# Fitting a minibinder to GTP cyclohydrolase 1

The surface of GTP cyclohydrolase 1 that this binder covers is a stretch of largely hydrophobic beta strands, bordered by a helix and by loops bearing charged side chains. The binder, a helical protein of 65 residues, lays its first helix across the strands, while a loop and its fourth helix cover one edge.

Target sequence: MNKVDKEKIQHAVREILEAIGEDPDREGLIETPNRVARMYEEIFSGLSEEPRDHLKVLFADEKHEELVLVKDIPFYSCCEHHLVPFFGKAHIAYLPKGGRLTGLSKLARVIDTLAKRPQLQERITKNAADIIMEELQPYGVLVVVEAEHMCMTMRGVKKPGSKTVTSAVRGIFEKDIASRAEAMSLITMK

Starting binder: SELSEEERNRLLIRIFIAYVIFGMTPEEIVRRAKADGDALANMTPEELKELMRNDPRFARFFNAQ

Modelled complex:
């Protein structure tokens, strides 16, 4: 397991403040290195966790043939390009095979572990789908992630409120690029 | 009506995303599909509702509206 080195983070943050031309000893910034170090310990706690572990315990209900949906899973993450936040919701559906089911909170924990790392939205989406396929072995999985990226709001493009949508489809739902493109056209609404 | 299983699965997933996840009505789905030249554009809202009702894997999610 990786542990956050808070002292190293504090030193680096002080260096950043000096480099951007600020006085890290001024009243408003004197505690900032410590606050950032504690924040990073929390928001990057997924680096020391294995997301697959949340799915190790399964239920069996052989009569269950219906799609299972966990909708509106909130998440907050940091884009690995600039360590600027992105946040939104994940939606996970799977079609059980052999009656294998997981607790609904367990799927949310997979997302939380993945999100609490320097990340890309696409990687969260892909890895969640792959992890669920591997651990539950369902007939199929759908993962949809919608998020607002602060780099688009705050710098660069500056489009407040815009959302990026990614999806991953596995198993009997997966076919070809055309199917994926069709799903994306409906998701990317005006 | 003469959809392969693969075509049916693809359409049902797209409808599921639009209807269940994003809260679009069947009428909105068809209208948006027509604007985009989408394969769903060839369906009426009534045909779309019929497709939604007839798959036991998805039907309970489609019956909420």
């Amino acid at each position: 397991m990786n542990k956050v080195d808070k002292e190293k983070i504090q030193h680096a943050v002080r260096e950043i403040l000096e480099a951007i031309g600020e006085d890290p000893d001024r009243e408003g910034l004197i505690e900032t290195p410590n606050r950032v170090a504690r924040m990073y310990e929390e928001i990057f706690s997924g680096l020391s966790e294995e997301p697959r572990d949340h799915l190790k315990v399964l239920f069996a209900d052989e009569k269950h043939e219906e799609l299972v949906l966990v909708k509106d899973i909130p998440f907050y993450s940091c884009c690995e390009h600039h360590l600027v936040p992105f946040f939104g919701k994940a939606h996970i559906a799977y079609l059980p095979k052999g009656g294998r089911l997981t607790g609904l909170s367990k799927l949310a924990r997979v997302i939380d572990t993945l999100a609490k790392r320097p990340q890309l939205q696409e990687r969260i989406t892909k890895n969640a789908a792959d992890i669920i396929m591997e651990e539950l072995q369902p007939y199929g999985v759908l993962v949809v992630v919608e998020a607002e990226h602060m780099c688009m709001t705050m710098r660069g493009v500056k489009k407040p409120g815009s959302k990026t949508v990614t999806s991953a489809v596995r198993g009997i739902f997966e076919k070809d690029i055309a199917s994926r493109a069709e799903a994306m056209s409906l998701i990317t609404m005006k | 009506s003469e959809l392969s299983e693969e075509e049916r699965n693809r359409l049902l997933i797209r409808i599921f995303i639009a209807y269940v996840i994003f809260g679009m009505t069947p009428e909105e789905i068809v209208r948006r599909a027509k604007a985009d030249g989408d394969a769903l554009a060839n369906m009426t809202p009534e045909e779309l509702k019929e497709l939604m009702r007839n798959d036991p894997r998805f039907a309970r999610f489609f019956n909420a509206q």

All structures and outcomes here are computed predictions of the interface, not measurements. Each step mutates the working design, meaning the best one so far, and is compared with it.

## Step 1: A18L, R32E and F61L

Binding-wise, the variant with A18L, R32E and F61L is predicted to be impaired. The binder's Phe61, in helix 4, originally rests against the target's Leu67 and Leu69, while Ala18 in helix 1 and Arg32 in helix 2 only graze the region around target Leu186.

The variant cannot be placed reliably, so its new contacts are unknown. A leucine may cover the target's leucine pair less fully than a ring, but the added bulk at 18 or the charge reversal at 32 could also be responsible.

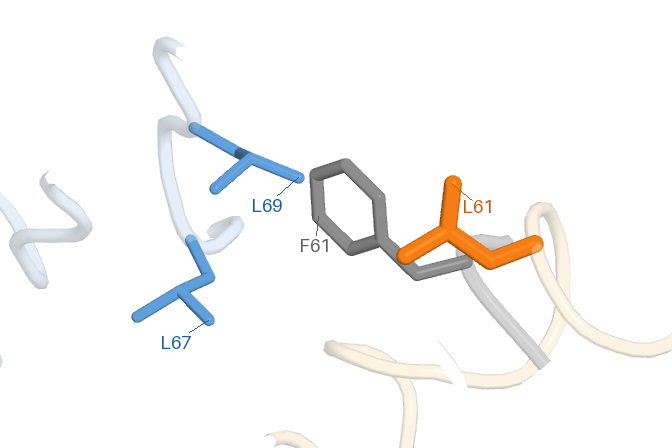
F61L overlaid on the earlier design's pose, with the old side chain in gray, the new one in orange, and target Leu67 and Leu69 in blue. Dashes in these pictures mark polar contacts in a single prediction; only those that persist from model to model count as bonds in the text.

## Step 2: I21E

Per the model, I21E probably impairs recognition of the target. The binder's Ile21, in helix 1, leans on target His91 and hydrogen-bonds through its backbone to target Lys71. A glutamate might pair with that lysine, but no dependable pose emerges. The cost of burying a charge against the strands is a plausible reason.

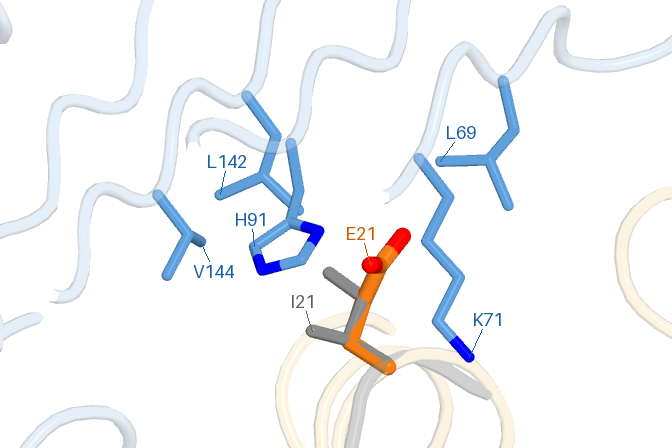
I21E overlaid on the earlier pose, near target Leu69, Lys71, His91, Leu142 and Val144.

## Step 3: R57F

R57F, compared with the working design, is predicted to reduce affinity for the target. Arg57 sits in a binder loop, where it touches target Leu95 and forms a backbone-to-backbone hydrogen bond with target Leu67.

Phenylalanine could in principle keep that bond, yet the variant's placement is uncertain. Arginine's flexible stem and charged tip may suit this edge, near target Glu65 and Glu66, better than a rigid ring does.

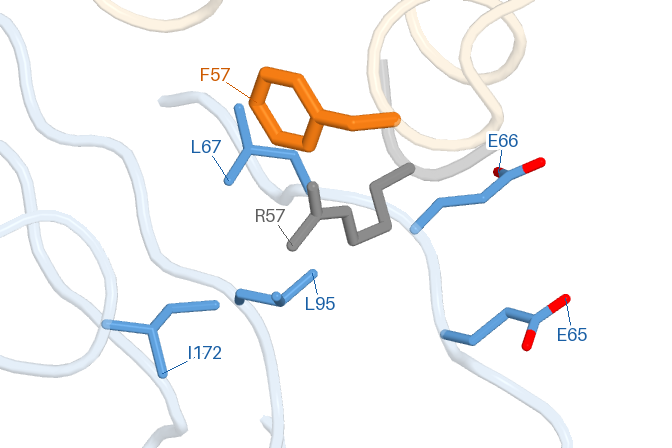
R57F overlaid on the earlier pose, among target Glu65, Glu66, Leu67, Leu95 and Ile172.

## Step 4: F16I, D38R and R57K

In binding terms, the combination of F16I, D38R and R57K is expected to be impaired. The binder's Phe16, in helix 1, spans a hydrophobic patch of target Leu67, Leu69, Ala93 and Leu142. Its loop residue Asp38 just brushes target Glu182 and Ser185.

The model settles on no convincing arrangement. Isoleucine may be too short to span the patch, but the charge reversal at 38 and the swap to lysine at 57, beside target Leu95, cannot be ruled out as causes.

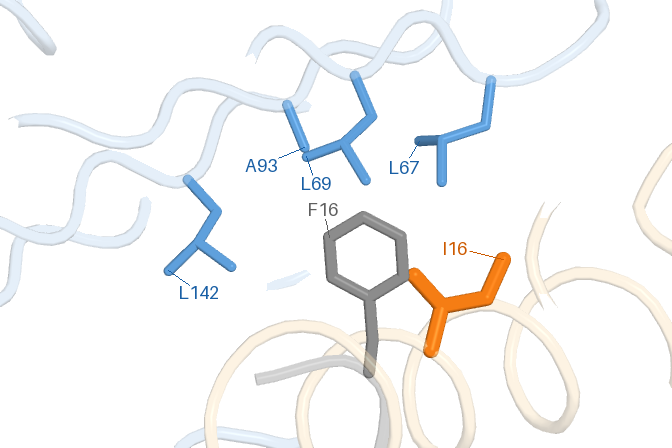
F16I with target Leu67, Leu69, Ala93 and Leu142.

## Step 5: F16A, D38E and R60N

According to the model, F16A, D38E and R60N together probably weaken recognition. Alanine removes the binder's ring from the patch around target Leu69, and glutamate lengthens an acidic side chain near target Glu182. Asparagine replaces Arg60 in binder helix 4, taking away the charge that forms a salt bridge with target Glu66.

Any of these could hurt, and with the binding geometry unresolved, their effects cannot be separated.

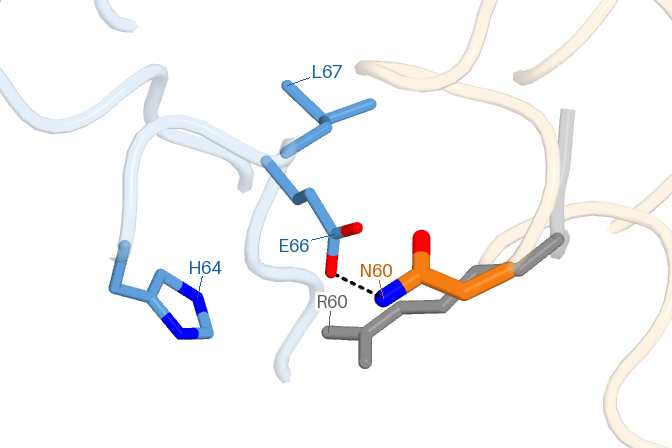
R60N beside target His64, Glu66 and Leu67.

## Step 6: I21H

Relative to the working design, I21H is predicted to lower affinity. It puts a flat, polar ring where the binder's isoleucine meets target His91, and the resulting complex is too uncertain to read. Taken with the glutamate of step 2, this suggests that the spot prefers a nonpolar side chain.

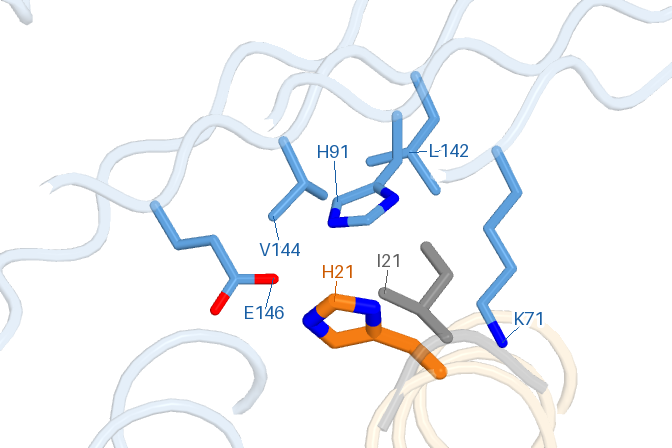
I21H overlaid on the earlier pose, near target Lys71, His91, Leu142, Val144 and Glu146.

## Step 7: R14K, A18H and R57M

For the variant carrying R14K, A18H and R57M, modelled binding is impaired. The binder's Arg14, in helix 1, lies along target Glu182, Ala183 and Leu186, forming a salt bridge with the glutamate. Lysine keeps the charge but changes its reach. Histidine adds bulk near target Leu186, and methionine removes the charge at binder position 57.

No trustworthy pose shows which matters. All the replacements of Arg57 so far have come in poorer variants, though only R57F was tested alone.

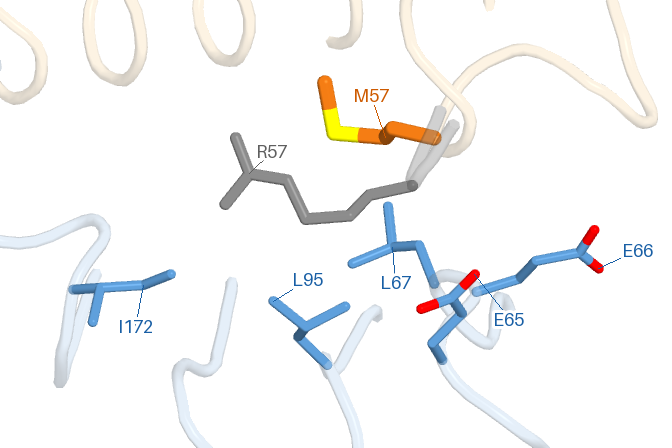
R57M overlaid on the earlier pose, among target Glu65, Glu66, Leu67, Leu95 and Ile172.

## Step 8: R60M

The model suggests that R60M probably impairs recognition. Methionine retains much of the length of the binder's arginine but cannot form its salt bridge with target Glu66. The variant has no well-defined placement, so the explanation is an inference: the charge pair probably helps hold helix 4 in position. That would also fit the asparagine in step 5.

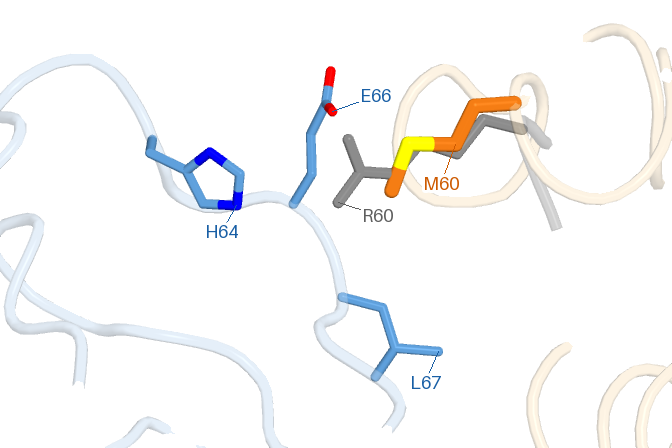
R60M beside target His64, Glu66 and Leu67.

## Step 9: I21L

I21L, compared with the working design, is predicted to enhance affinity greatly. Where the binder's isoleucine touched His91 and made a backbone hydrogen bond to Lys71, leucine nestles against target Lys71, His91 and Val144. It is just as nonpolar but branches farther from the backbone, which probably lets it fit the strands more closely.

Contacts shift along helix 1 as well. Binder Asn9 now meets target Ile172, binder Arg10 meets target Lys175, and binder Ile13 reaches target Leu142. The salt bridge from binder Glu6 to target Lys175 is lost, as are the backbone bonds from binder positions 20 and 21 to target Lys71. The improved packing apparently outweighs these losses, and I21L joins the working design.

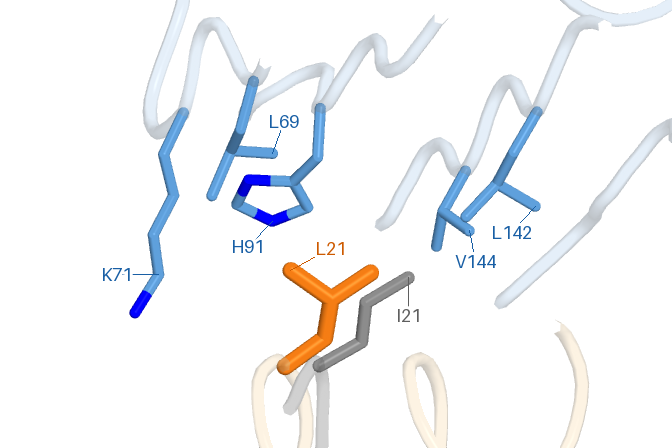
I21L among target Leu69, Lys71, His91, Leu142 and Val144.

## Step 10: I17M, D36V and D38S

Binding-wise, the variant with I17M, D36V and D38S is predicted to be improved. In the working design, Ile17 in helix 1 now contacts only target Leu142. The longer, flexible methionine also reaches target Val144 and Ile187, recovering contacts that this position had at the start.

Neither binder aspartate was making a lasting contact. Val36, in helix 2, now rests on target Ser185, and Ser38 hydrogen-bonds to target Glu182. Removing negative charges near that glutamate may help helix 2 settle in: binder Arg32 gains a hydrogen bond to the backbone of target Ile187, and both it and binder Ala35 touch target Met189. No single mutation can claim the gain, and all three are carried forward.

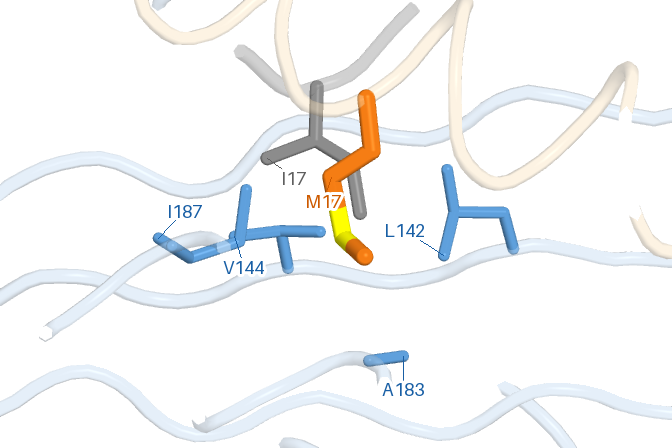
I17M with target Leu142, Val144, Ala183 and Ile187.

## Step 11: I13V

Per the model, I13V probably impairs recognition severely. The binder's Ile13, in helix 1, bridges target Leu142 and Phe173. Valine, one carbon smaller, keeps only the phenylalanine, and binder Arg10 loses its own contact with that ring. The shorter side chain likely leaves a gap in the hydrophobic center of the interface.

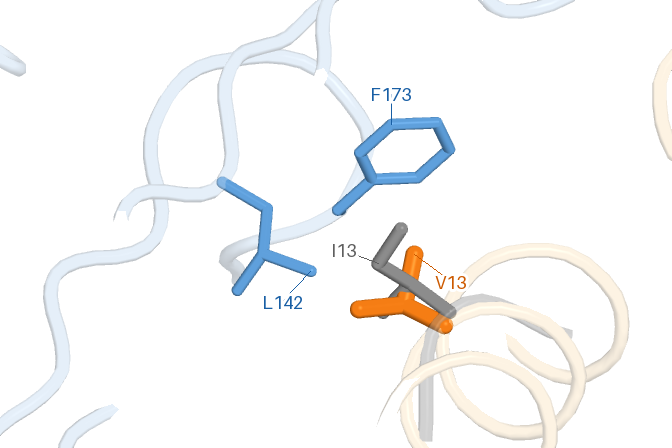
I13V with target Leu142 and Phe173.

## Step 12: R14A, I29A and A33H

Set against the working design, R14A, I29A and A33H are together predicted to reduce affinity sharply. By now the binder's Arg14 contacts only target Ala183, while Ile29 and Ala33 in helix 2 make just glancing contact with target Leu186.

These modest contacts do not explain so large a drop, and the variant's pose is unreliable. Trimming Ile29 or enlarging Ala33 might disturb the binder's own fold, but the role of each mutation remains open.

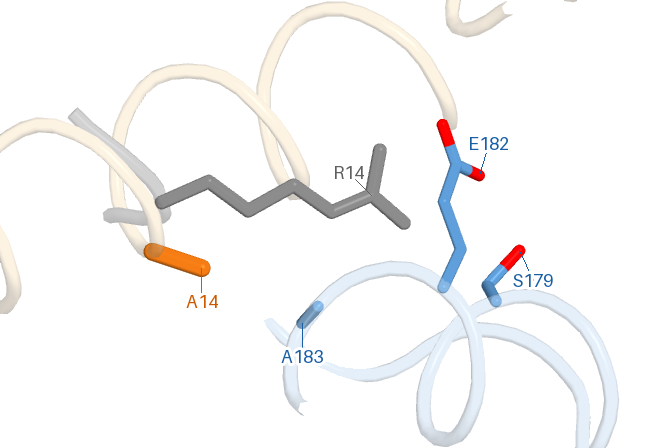
R14A overlaid on the earlier pose, near target Ser179, Glu182 and Ala183.

## Step 13: I13L

As for binding, the I13L variant is computed to be impaired. Leucine keeps the isoleucine's contacts with target Leu142 and Phe173 and adds target Val169. Elsewhere, however, binder Met17 parts from target Val144, binder Phe22 from target Val165, and binder Arg32 from target Leu186.

The different branching may nudge helix 1 out of place. Together with the valine result, this suggests that position 13 needs both the size and the shape of isoleucine.

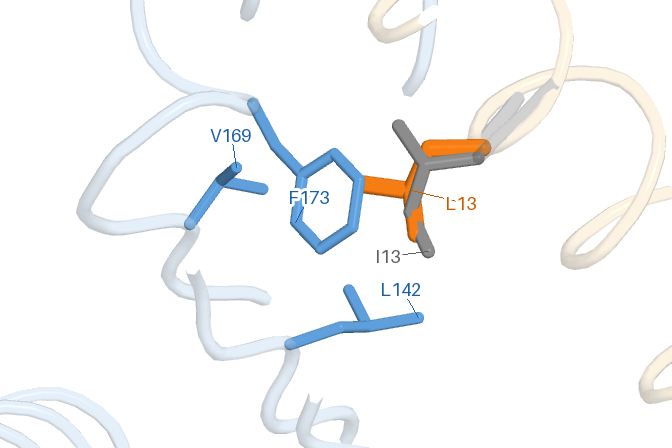
I13L with target Leu142, Val169 and Phe173.

## Step 14: R14T

The model indicates that R14T probably enhances recognition. Threonine keeps the binder arginine's contact with target Ala183 and adds a hydrogen bond to target Lys175. A small, neutral side chain with a hydroxyl plausibly suits that lysine better than another positive charge, especially as the original salt bridge to target Glu182 has already gone.

Binder Arg10 loses touch with target Phe173, and binder Ser38 loses its hydrogen bond to target Glu182. Even so, R14T enters the working design.

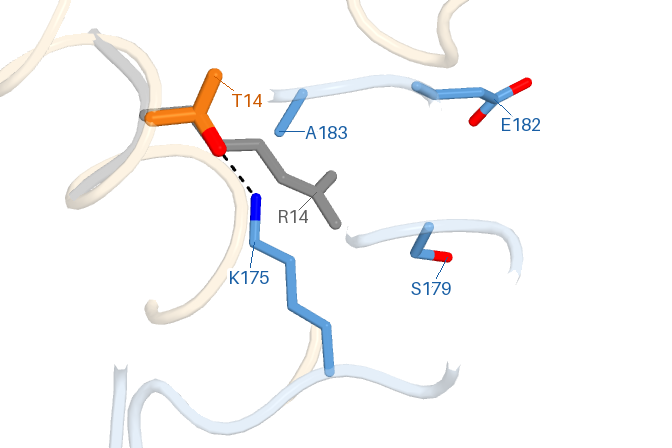
R14T among target Lys175, Ser179, Glu182 and Ala183.

## Step 15: M17G

M17G, compared with the working design, is predicted to reduce affinity drastically. Glycine removes the binder side chain that covers target Leu142, Val144 and Ile187, and the model no longer finds a credible binding position. The mutation probably leaves a cavity, and glycine's flexibility may also destabilize helix 1.

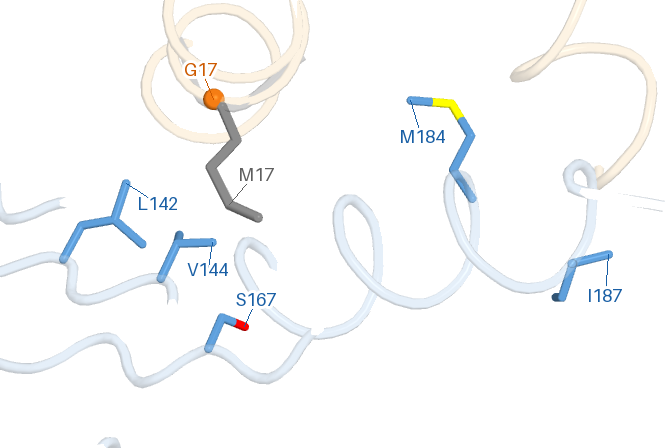
M17G with target Leu142, Val144, Ser167, Met184 and Ile187.

## The resulting design

The best design overall comes from step 14 and carries R14T, I17M, I21L, D36V and D38S. Its interface is modelled with confidence, and its predicted binding is far better than that of the starting binder.

Final binder: SELSEEERNRLLITIFMAYVLFGMTPEEIVRRAKAVGSALANMTPEELKELMRNDPRFARFFNAQ

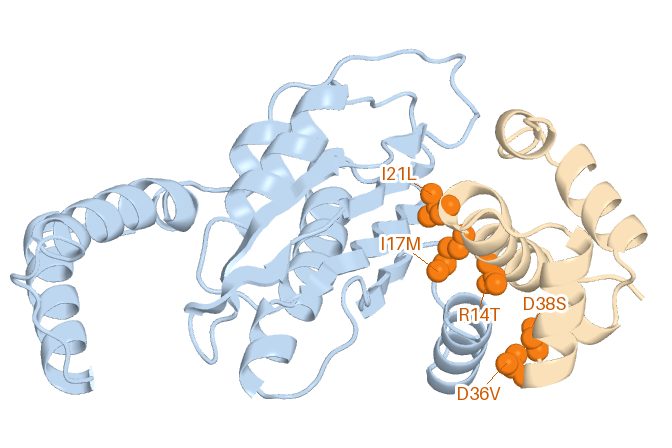
The whole final complex, with the target in pale blue, the binder in pale orange and the side chains that differ from the start as orange spheres.

## What this target wants

The predictions favor closely fitted nonpolar side chains along binder helix 1. Ile13 bridges target Leu142 and Phe173, Phe16 covers the patch around target Leu67 and Leu69, and Met17 and Phe22 meet target Val144 and Ile187. Leu21 fits between target Leu69, Lys71, His91 and Val144. Shape matters here, since leucine is preferred to isoleucine at 21 and the reverse holds at 13.

Around the edges, the favored design pairs binder Thr14 with target Lys175 and binder Arg60 with target Glu66. It keeps Arg57 against target Leu67 and Leu95, with the rings of binder Phe58 and Phe61 also covering Leu67. On the other side, binder Arg32 hydrogen-bonds to the target backbone around Ile187. Neutral residues at binder positions 36 and 38 look suitable, though they were tested only alongside I17M.

The predictions argue against glutamate or histidine at binder position 21, a shorter side chain at 13, glycine at 17, phenylalanine at 57 and losing the positive charge at 60. Shrinking Phe16 or Phe61 also looks risky, although that evidence comes only from combined mutations.